# Substitutions in an antibody Fv against a bacterial ubiquitin-like domain

Target, a bacterial ubiquitin-like domain-containing protein: MNQHQHDSQNKMHLTILVDGIPKEEDFVSNLKVEEVIKMLLPPGEKQNWEKYILSDRENKLDTSKSLEDNGVKENDVLSLTQKDGGGGHLDF

Starting Fv, heavy and light variable domains: VH: QVQLVQSGAEVKKPGSSVKVSCKASGGTFRNYPVSWVRQAPGQGLEWMGGILPILDTINYAQKFQGRVTITADESTSTAYMELSSLRSEDTAVYYCAREAGPAGSVPEGMGVWGQGTLVTVSS VL: AIRMTQSPSSVSASVGDRVTITCRASQGLYRLLAWYQQKPGRAPKLLISTASYLHSGVPSRFSGGGSGRGFTLTISSLQLEDFATYYCQQTYSLPYTFGQGTKVEIK

The two are predicted to dock like this:
């Protein structure tokens, strides 16, 4: 009962800007941000996940916490960027 | 608490140029995109172009390509917009506006606006 | 360039009314859409980003919704200070483009 209901409410739909390019993805709400970053990276880059930041507006998400524990909500727009990338925007 | 202060109103003759300044204070300048938006009397908002000061990356709306020049001076935290070959249709209030978030973050729109600079083009 | 179309062009409403403004884009934006309020003689003020995020200091009676090509701004209970023109703006790609504006008049 609880597990079935929890699973059906356990996903959130997000838009992630990966280097400024929008992607729509569904994630389990209690998935740790570290794992979300790994899922968004190409296979050869996943081992470098610590070089990346997942952000909600100007707020950097804590990679040791889940999406929901970071306060991420259904239909939020997040950004995946490199920590030392200098803040370059693809359009600017 | 960043503020954008623009240069004062100008009256110009057709065929001349105008250069409007936009000085940022009280906040970060170099890593936030700055846009120029104009508004003719009684009309809507029109994006002219913008600059990311740290990279000197500049983009212009096609309508203004060839007539507008946008620059930034990081040492004075000032952006500039110069519009040449002025016509009466260029009579408008010209705004500078900074993005709400820095480059590389989610584009949120223009969170901080200057007070506007009225440019009147008349014979 | 992405065309942005607002409707209605103007609306007259009484204090306490619910007002809904629609913005449509010529292509999908995901949720990359902002709303602004502009009072006469003043610079625009950013109200909402990414379709539904309400900026600090914006009254909670304002809300936004939609994705893709269709977006709404709703004022749940119109106040006298809400007399203004409202603009949507796509933040998806350069050149940035605005809707033509919706004038809200209070009776």
């Amino acid at each position: 009962m609880n597990q079935h209901q929890h699973d059906s409410q356990n996903k959130m739909h997000l838009t992630i800007l990966v280097d400024g390019i929008p992607k729509e993805e569904d994630f389990v709400s209690n998935l740790k941000v570290e794992e979300v970053i790994k899922m968004l990276l190409p296979p050869g880059e996943k081992q470098n996940w610590e070089k990346y930041i997942l952000s909600d507006r100007e707020n950097k998400l804590d990679t040791s916490k889940s999406l929901e524990d970071n306060g991420v909500k259904e239909n939020d727009v997040l950004s995946l960027t490199q920590k030392d990338g200098g803040g370059g925007h693809l359009d600017f | 608490q960043v503020q954008l202060v623009q240069s004062g109103a100008e009256v110009k003759k057709p065929g001349s140029s105008v250069k409007v300044s936009c000085k940022a204070s009280g906040g970060t300048f170099r890593n936030y995109p700055v846009s120029w938006v104009r508004q003719a009397p009684g009309q809507g908002l029109e994006w002219m172009g913008g600059i990311l000061p740290i990279l000197d990356t500049i983009n212009y709306a096609q309508k203004f390509q060839g007539r507008v020049t946008i620059t930034a001076d990081e040492s004075t935290s000032t952006a500039y917009m110069e519009l040449s070959s002025l016509r009466s249709e260029d009579t408008a209030v010209y705004y500078c506006a900074r993005e709400a978030g820095p480059a590389g973050s989610v584009p949120e729109g223009m969170g901080v606006w200057g007070q506007g600079t009225l440019v009147t083009v008349s014979s | 360039a992405i065309r942005m179309t607002q409707s209605p062009s103007s609306v007259s409403a009484s204090v306490g009314d619910r007002v809904t403004i629609t913005c449509r884009a010529s292509q999908g934006l995901y949720r990359l859409l902002a709303w602004y309020q502009q009072k006469p003689g003043r610079a625009p003020k950013l109200l909402i980003s990414t379709a539904s995020y309400l900026h600090s200091g914006v009254p909670s009676r304002f809300s936004g919704g939609g994705s893709g090509r269709g977006f709404t701004l709703t004022i749940s209970s119109l106040q006298l200070e809400d007399f203004a023109t409202y603009y949507c703006q796509q933040t998806y790609s350069l050149p940035y483009t605005f809707g033509q504006g919706t004038k809200v008049e209070i009776k």

The site spans target strand residues Thr15, Leu17, Pro22, Glu24, Val77 to Ser79 and Thr81, loop residues Arg57, Glu58 and Asn75, and the C-terminal tail from Gly85 to Phe92. Binder residues are labelled heavy or light and numbered sequentially along each chain, not by an antibody scheme. All structures and outcomes here are computed predictions, not measurements. Each round modifies the incumbent, the best design so far.

## Round 1: heavy Thr57→Leu / light Tyr53→Lys

This pair produces far weaker predicted binding. Heavy Thr57 in CDR-H2 rests against target Phe92, and light Tyr53 in CDR-L2 against target Arg57; the variant cannot be placed reliably. Lysine beside arginine could be repulsive, but either substitution may be responsible.

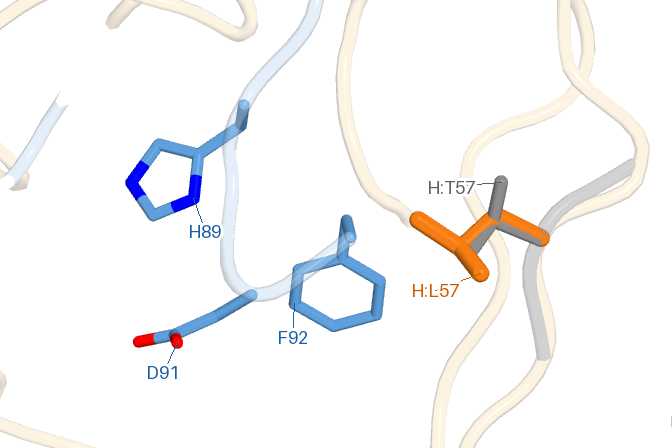
Heavy Thr57→Leu, overlaid on the earlier pose near target His89, Asp91 and Phe92, with the old side chain gray, the new one orange and target residues blue. The close-ups each come from a single predicted structure, whose polar contacts are dashed; the text counts only contacts that most of the models share.

## Round 2: heavy Ser105→Ile

The isoleucine variant is predicted to be a much worse binder. Heavy Ser105 in CDR-H3 only grazes target Arg57, Ser79 and His89, yet replacing it leaves the binding pose uncertain. A branched side chain may crowd this part of the loop.

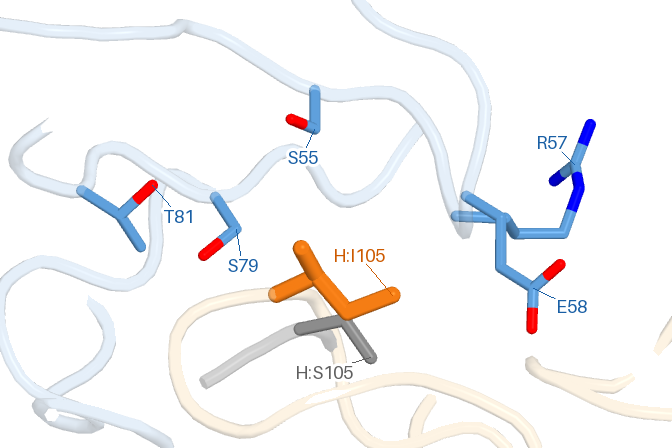
Heavy Ser105→Ile with target Ser55, Arg57, Glu58, Ser79 and Thr81.

## Round 3: heavy Leu52→Ile

Against the target, this form is predicted to perform far worse than the incumbent. Heavy Leu52 in CDR-H2 brushes target His89 and Phe92, and its isomer yields no dependable complex. Such faint contacts do not explain the loss.

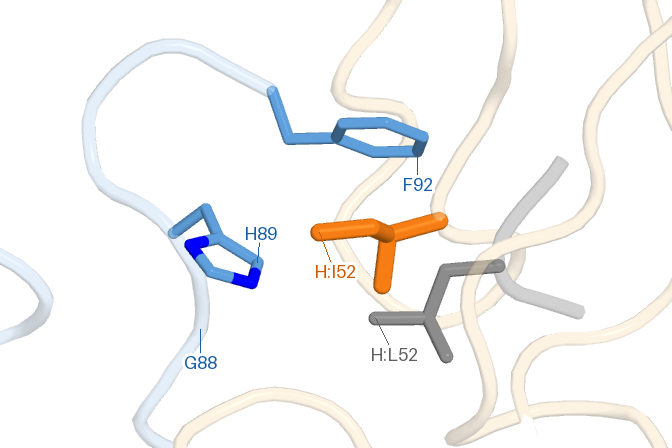
Heavy Leu52→Ile with target Gly88, His89 and Phe92.

## Round 4: heavy Gly101→Leu

Bearing leucine here, the Fv is expected to bind much more strongly, and it becomes the incumbent. Heavy Gly101 in CDR-H3 hardly reaches target Glu58, whereas leucine lies against both target Arg57 and Glu58. These charged residues have hydrocarbon stems, which leucine plausibly covers. Light Leu94 also gains a backbone hydrogen bond to target Asp91.

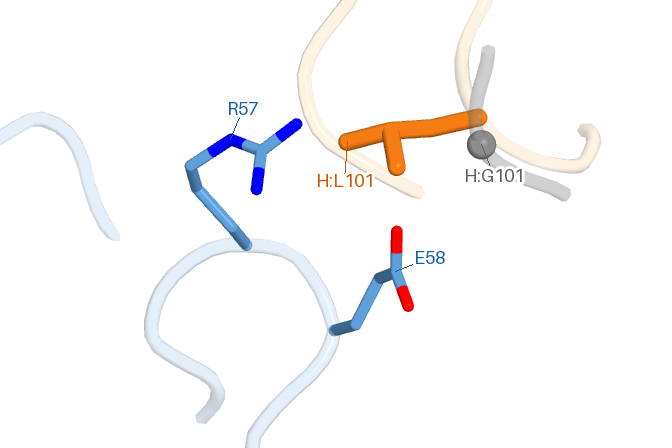
Heavy Gly101→Leu with target Arg57 and Glu58.

## Round 5: light Thr50→Ile

The variant is modelled as far looser than the incumbent. Threonine and isoleucine at this CDR-L2 position both sit against target Val77, so the contacts leave the result unexplained. A larger hydrophobic group beside valine is no guarantee of improvement.

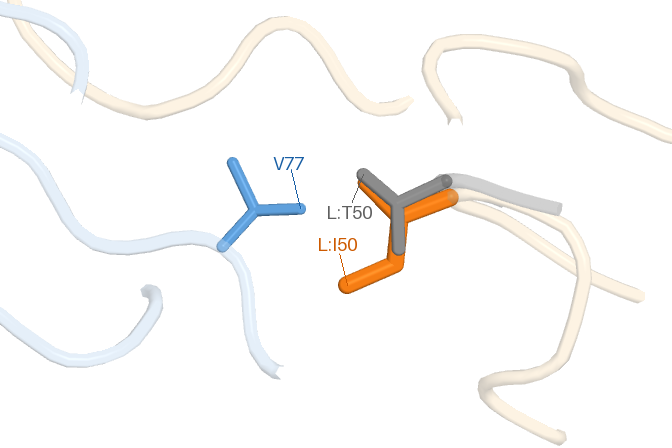
Light Thr50→Ile with target Val77.

## Round 6: heavy Leu55→Phe / light Tyr53→Val

Together these produce much weaker predicted binding. Heavy Leu55 in CDR-H2 skims target His89, while light Tyr53 both leans on target Arg57 and hydrogen bonds to it. The variant has no trustworthy pose. Valine lacks tyrosine's ring and hydroxyl, a plausible cost, but the phenylalanine may also contribute.

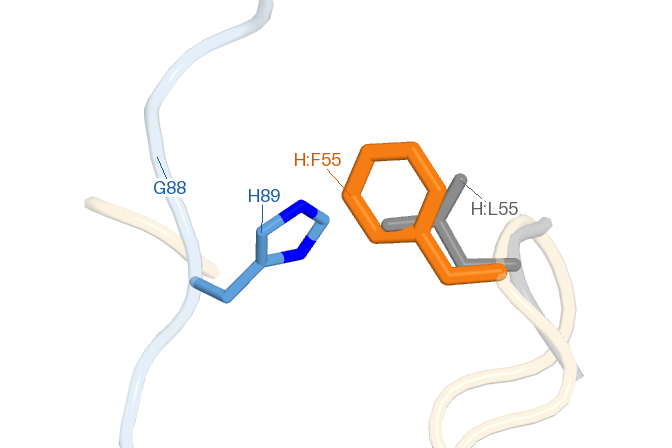
Heavy Leu55→Phe, overlaid on the earlier pose near target Gly88 and His89.

## Round 7: heavy Ser105→Gly

Glycine makes for a worse binder in the prediction. A faint contact with target Leu90 gives way to one with target Ser79, which explains little. Since isoleucine also loses, serine may be small enough to fit while restraining the loop more than glycine does.

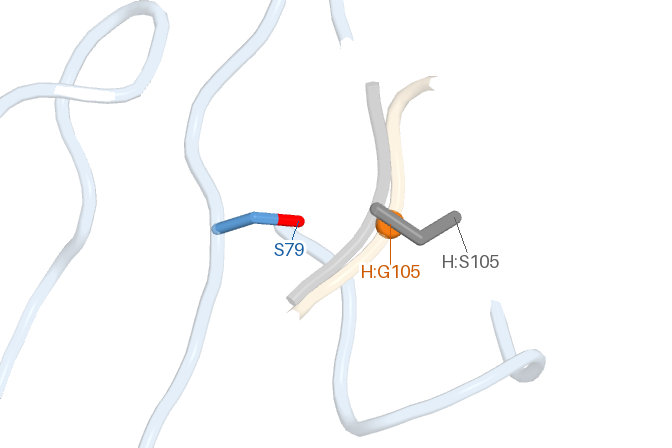
Heavy Ser105→Gly with target Ser79.

## Round 8: heavy Pro33→Thr / heavy Thr57→Leu

This form is computed to perform worse than the incumbent. Heavy Pro33 in CDR-H1 and heavy Thr57 both press on target Phe92. Afterwards, the new threonine has no stable contact, the leucine merely grazes target Asp91, and light Leu94 loses its backbone hydrogen bond to that aspartate. A loosened hold on the tail is the likely cause, though neither substitution is isolated.

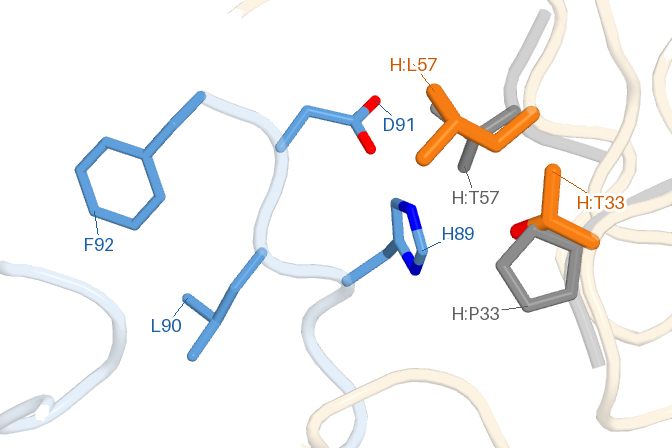
Heavy Pro33→Thr / heavy Thr57→Leu with target His89, Leu90, Asp91 and Phe92.

## Round 9: light Tyr30→Asp

With aspartate here, the Fv is predicted to bind far less strongly. Light Tyr30 in CDR-L1 covers target Pro22 and Glu24, and without it the complex is no longer modelled with confidence. Aspartate removes an aromatic face suited to proline and probably brings negative charge near the glutamate.

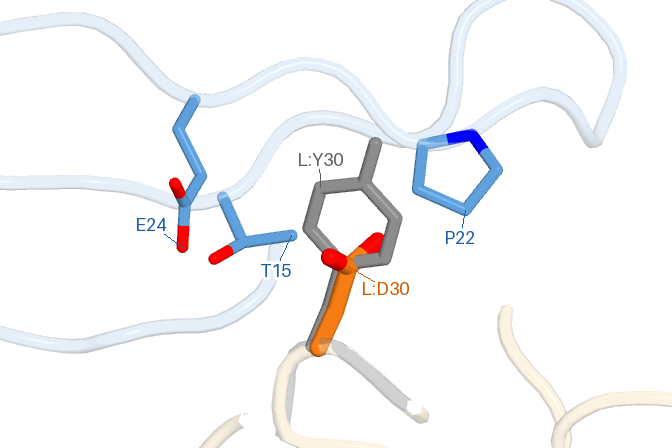
Light Tyr30→Asp, overlaid on the earlier pose near target Thr15, Pro22 and Glu24.

## Round 10: heavy Leu55→Arg

The variant is modelled as tighter than the incumbent and replaces it. Where leucine only brushes target His89, arginine hydrogen bonds to the backbone of target Gly87 and Phe92. A glycine-rich tail offers mostly backbone to grip, which seems to suit a long hydrogen bond donor.

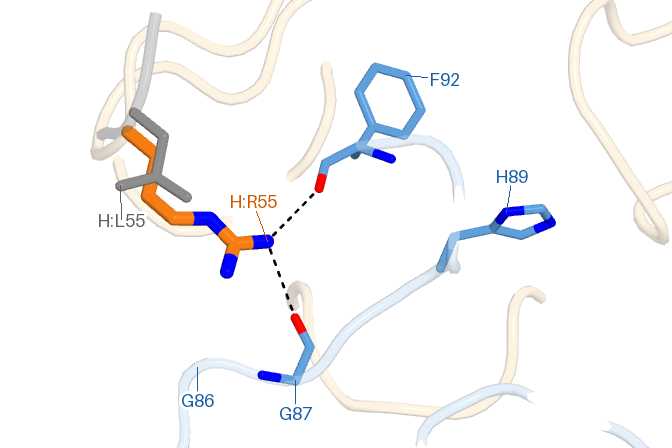
Heavy Leu55→Arg with target Gly86, Gly87, His89 and Phe92.

## Round 11: light Tyr96→Asn

This substitution leaves predicted binding essentially unaltered and is not kept. Light Tyr96 in CDR-L3 has only a marginal contact with target Phe92, and asparagine has no lasting one. The ring apparently contributes little in this incumbent.

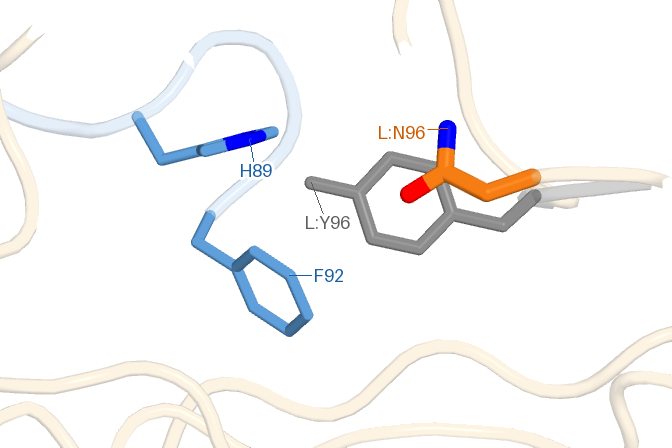
Light Tyr96→Asn with target His89 and Phe92.

## Round 12: heavy Leu101→Gln

The glutamine variant is expected to be a worse binder. It forms a hydrogen bond to target Glu58 but gives up leucine's packing on target Arg57 and Glu58. An exposed hydrogen bond competes with water and seemingly cannot repay the lost nonpolar contact.

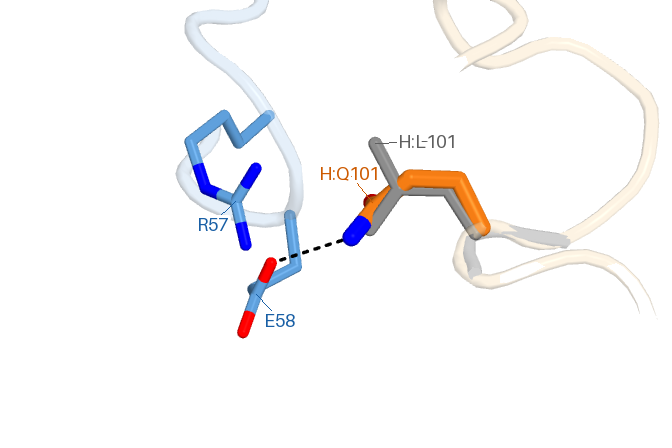
Heavy Leu101→Gln with target Arg57 and Glu58.

## Round 13: heavy Ala103→Ser / light Tyr92→Ile

This form is predicted to perform on a par with the incumbent, which stays. In CDR-H3, heavy Ala103 skims target Gly87 and Gly88, and serine skims only Gly87. In CDR-L3, light Tyr92 rests on target Pro22, while isoleucine instead makes a backbone hydrogen bond to target His89. The losses and gains may cancel.

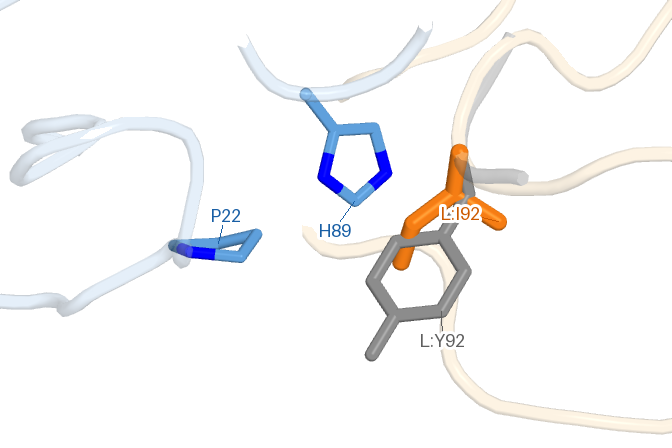
Light Tyr92→Ile with target Pro22 and His89.

## Round 14: heavy Leu101→Gln / light Tyr53→Arg

Carrying both substitutions, the Fv binds less strongly in the model. Heavy Gln101 lies against target Arg57 but lacks leucine's packing on target Glu58. Light Arg53 still leans on target Arg57 and gains a salt bridge to target Asp56, but it trades tyrosine's hydrogen bond for like charges in close proximity. Glutamine already loses alone, so the arginine evidently fails to rescue it.

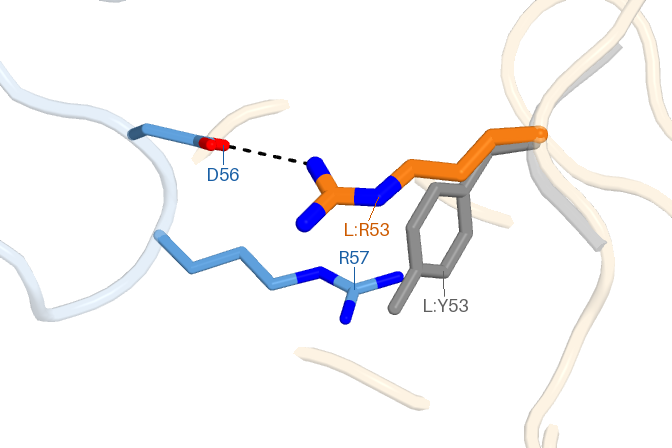
Light Tyr53→Arg with target Asp56 and Arg57.

## Round 15: light Leu94→Ile

Predicted affinity is about level with the incumbent, so leucine stays. At this CDR-L3 position both isomers sit against target Asp91 and Phe92, and isoleucine has a backbone hydrogen bond to Asp91. Heavy Arg55 gains packing on target Gly86, heavy Asn59 on target Phe92, and light Tyr96 a hydrogen bond to target His89. These extra tail contacts bring no evident benefit.

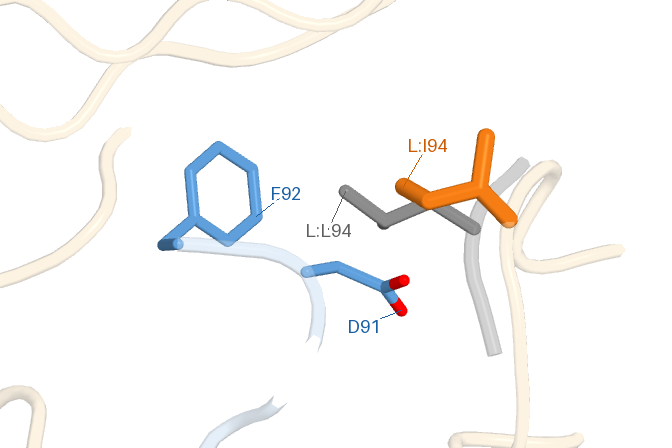
Light Leu94→Ile with target Asp91 and Phe92.

## Round 16: heavy Pro33→Val / heavy Ala103→Val

The two valines produce tighter predicted binding, and both are carried forward. Heavy Val33 keeps proline's contact with target Phe92, and heavy Asn59 now also meets that ring. Heavy Val103 grazes target Gly86 and Gly87, where alanine grazes Gly87 and Gly88. Better enclosure of the phenylalanine may explain the gain, but neither valine can be credited alone.

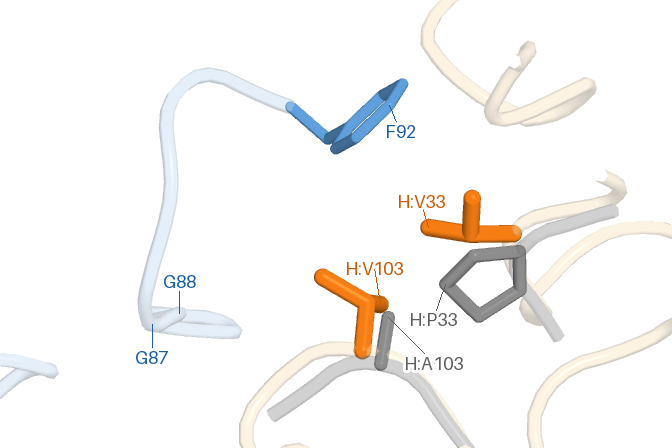
Heavy Pro33→Val / heavy Ala103→Val with target Gly87, Gly88 and Phe92.

## Round 17: heavy Val103→Ile / heavy Pro107→Met

This pair is predicted to make a much worse binder. Heavy Val103 lightly touches target Gly86 and Gly87, and heavy Pro107 nestles against target Leu17 and Leu90; the variant settles into no reliable pose. Losing proline's rigidity could disturb CDR-H3, although the bulkier isoleucine cannot be ruled out.

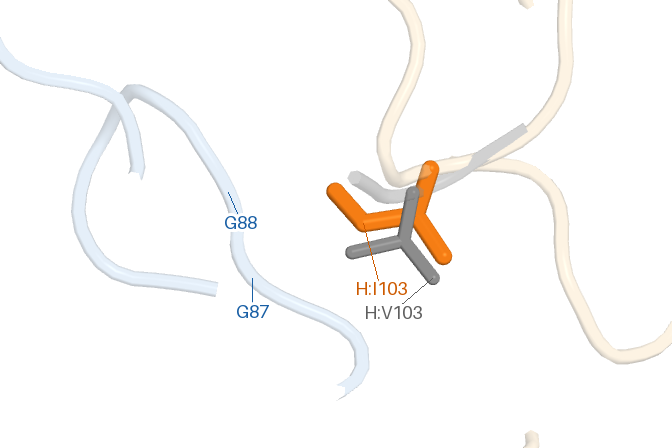
Heavy Val103→Ile, overlaid on the earlier pose near target Gly87 and Gly88.

## The resulting design

The best design comes from round 16 and carries heavy Pro33→Val / Leu55→Arg / Gly101→Leu / Ala103→Val, with the light chain unchanged. Its interface is modelled with confidence, and its predicted binding is far better than that of the starting Fv.

Final sequence: VH: QVQLVQSGAEVKKPGSSVKVSCKASGGTFRNYVVSWVRQAPGQGLEWMGGILPIRDTINYAQKFQGRVTITADESTSTAYMELSSLRSEDTAVYYCAREALPVGSVPEGMGVWGQGTLVTVSS VL: AIRMTQSPSSVSASVGDRVTITCRASQGLYRLLAWYQQKPGRAPKLLISTASYLHSGVPSRFSGGGSGRGFTLTISSLQLEDFATYYCQQTYSLPYTFGQGTKVEIK

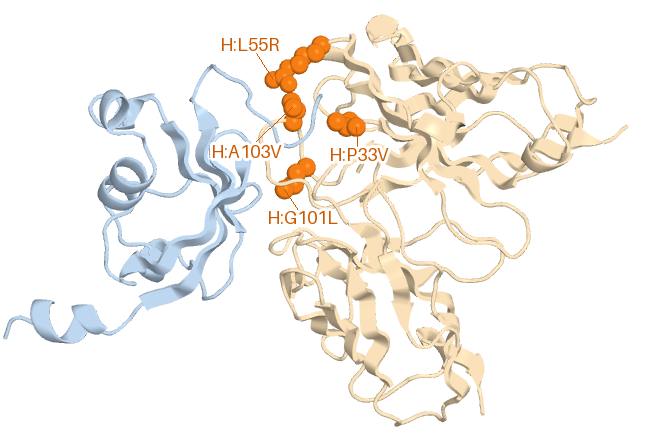
The whole final complex, with the target pale blue, the binder pale orange and side chains that differ from the start as orange spheres.

## What the target wants from a binder

At target Arg57 and Glu58, the predictions favor nonpolar cover: leucine at heavy 101 gives the largest gain and beats both glycine and glutamine. Heavy Glu108 supplies a salt bridge to target Arg57, and light Tyr53 a ring and a hydrogen bond. Every variant replacing that tyrosine loses, though always alongside another substitution.

On the strands, heavy Val106 contacts target Leu17 and Val77 to Ser79, heavy Gly104 hydrogen bonds through its backbone to target Ser79, and heavy Pro107 links target Leu17 and Leu90. Light Arg31 bonds to the backbone of target Asn75. None of these is tested alone. The predictions favor keeping light Tyr30 over target Pro22 and Glu24, light Thr50 beside target Val77, and serine at heavy 105.

For the tail, they favor a long donor, arginine at heavy 55, to reach the backbone, with modest side chains around target Phe92: heavy Val33, Leu52, Thr57 and Asn59, and leucine or isoleucine at light 94. Heavy Val103 is supported only together with heavy Val33, while light 92 and 96 appear more tolerant.

The predictions argue against aspartate at light 30, isoleucine at heavy 52, heavy 105 or light 50, and trading the packing at heavy 101 for a polar contact. Even a residue that scarcely meets this target can be costly to change.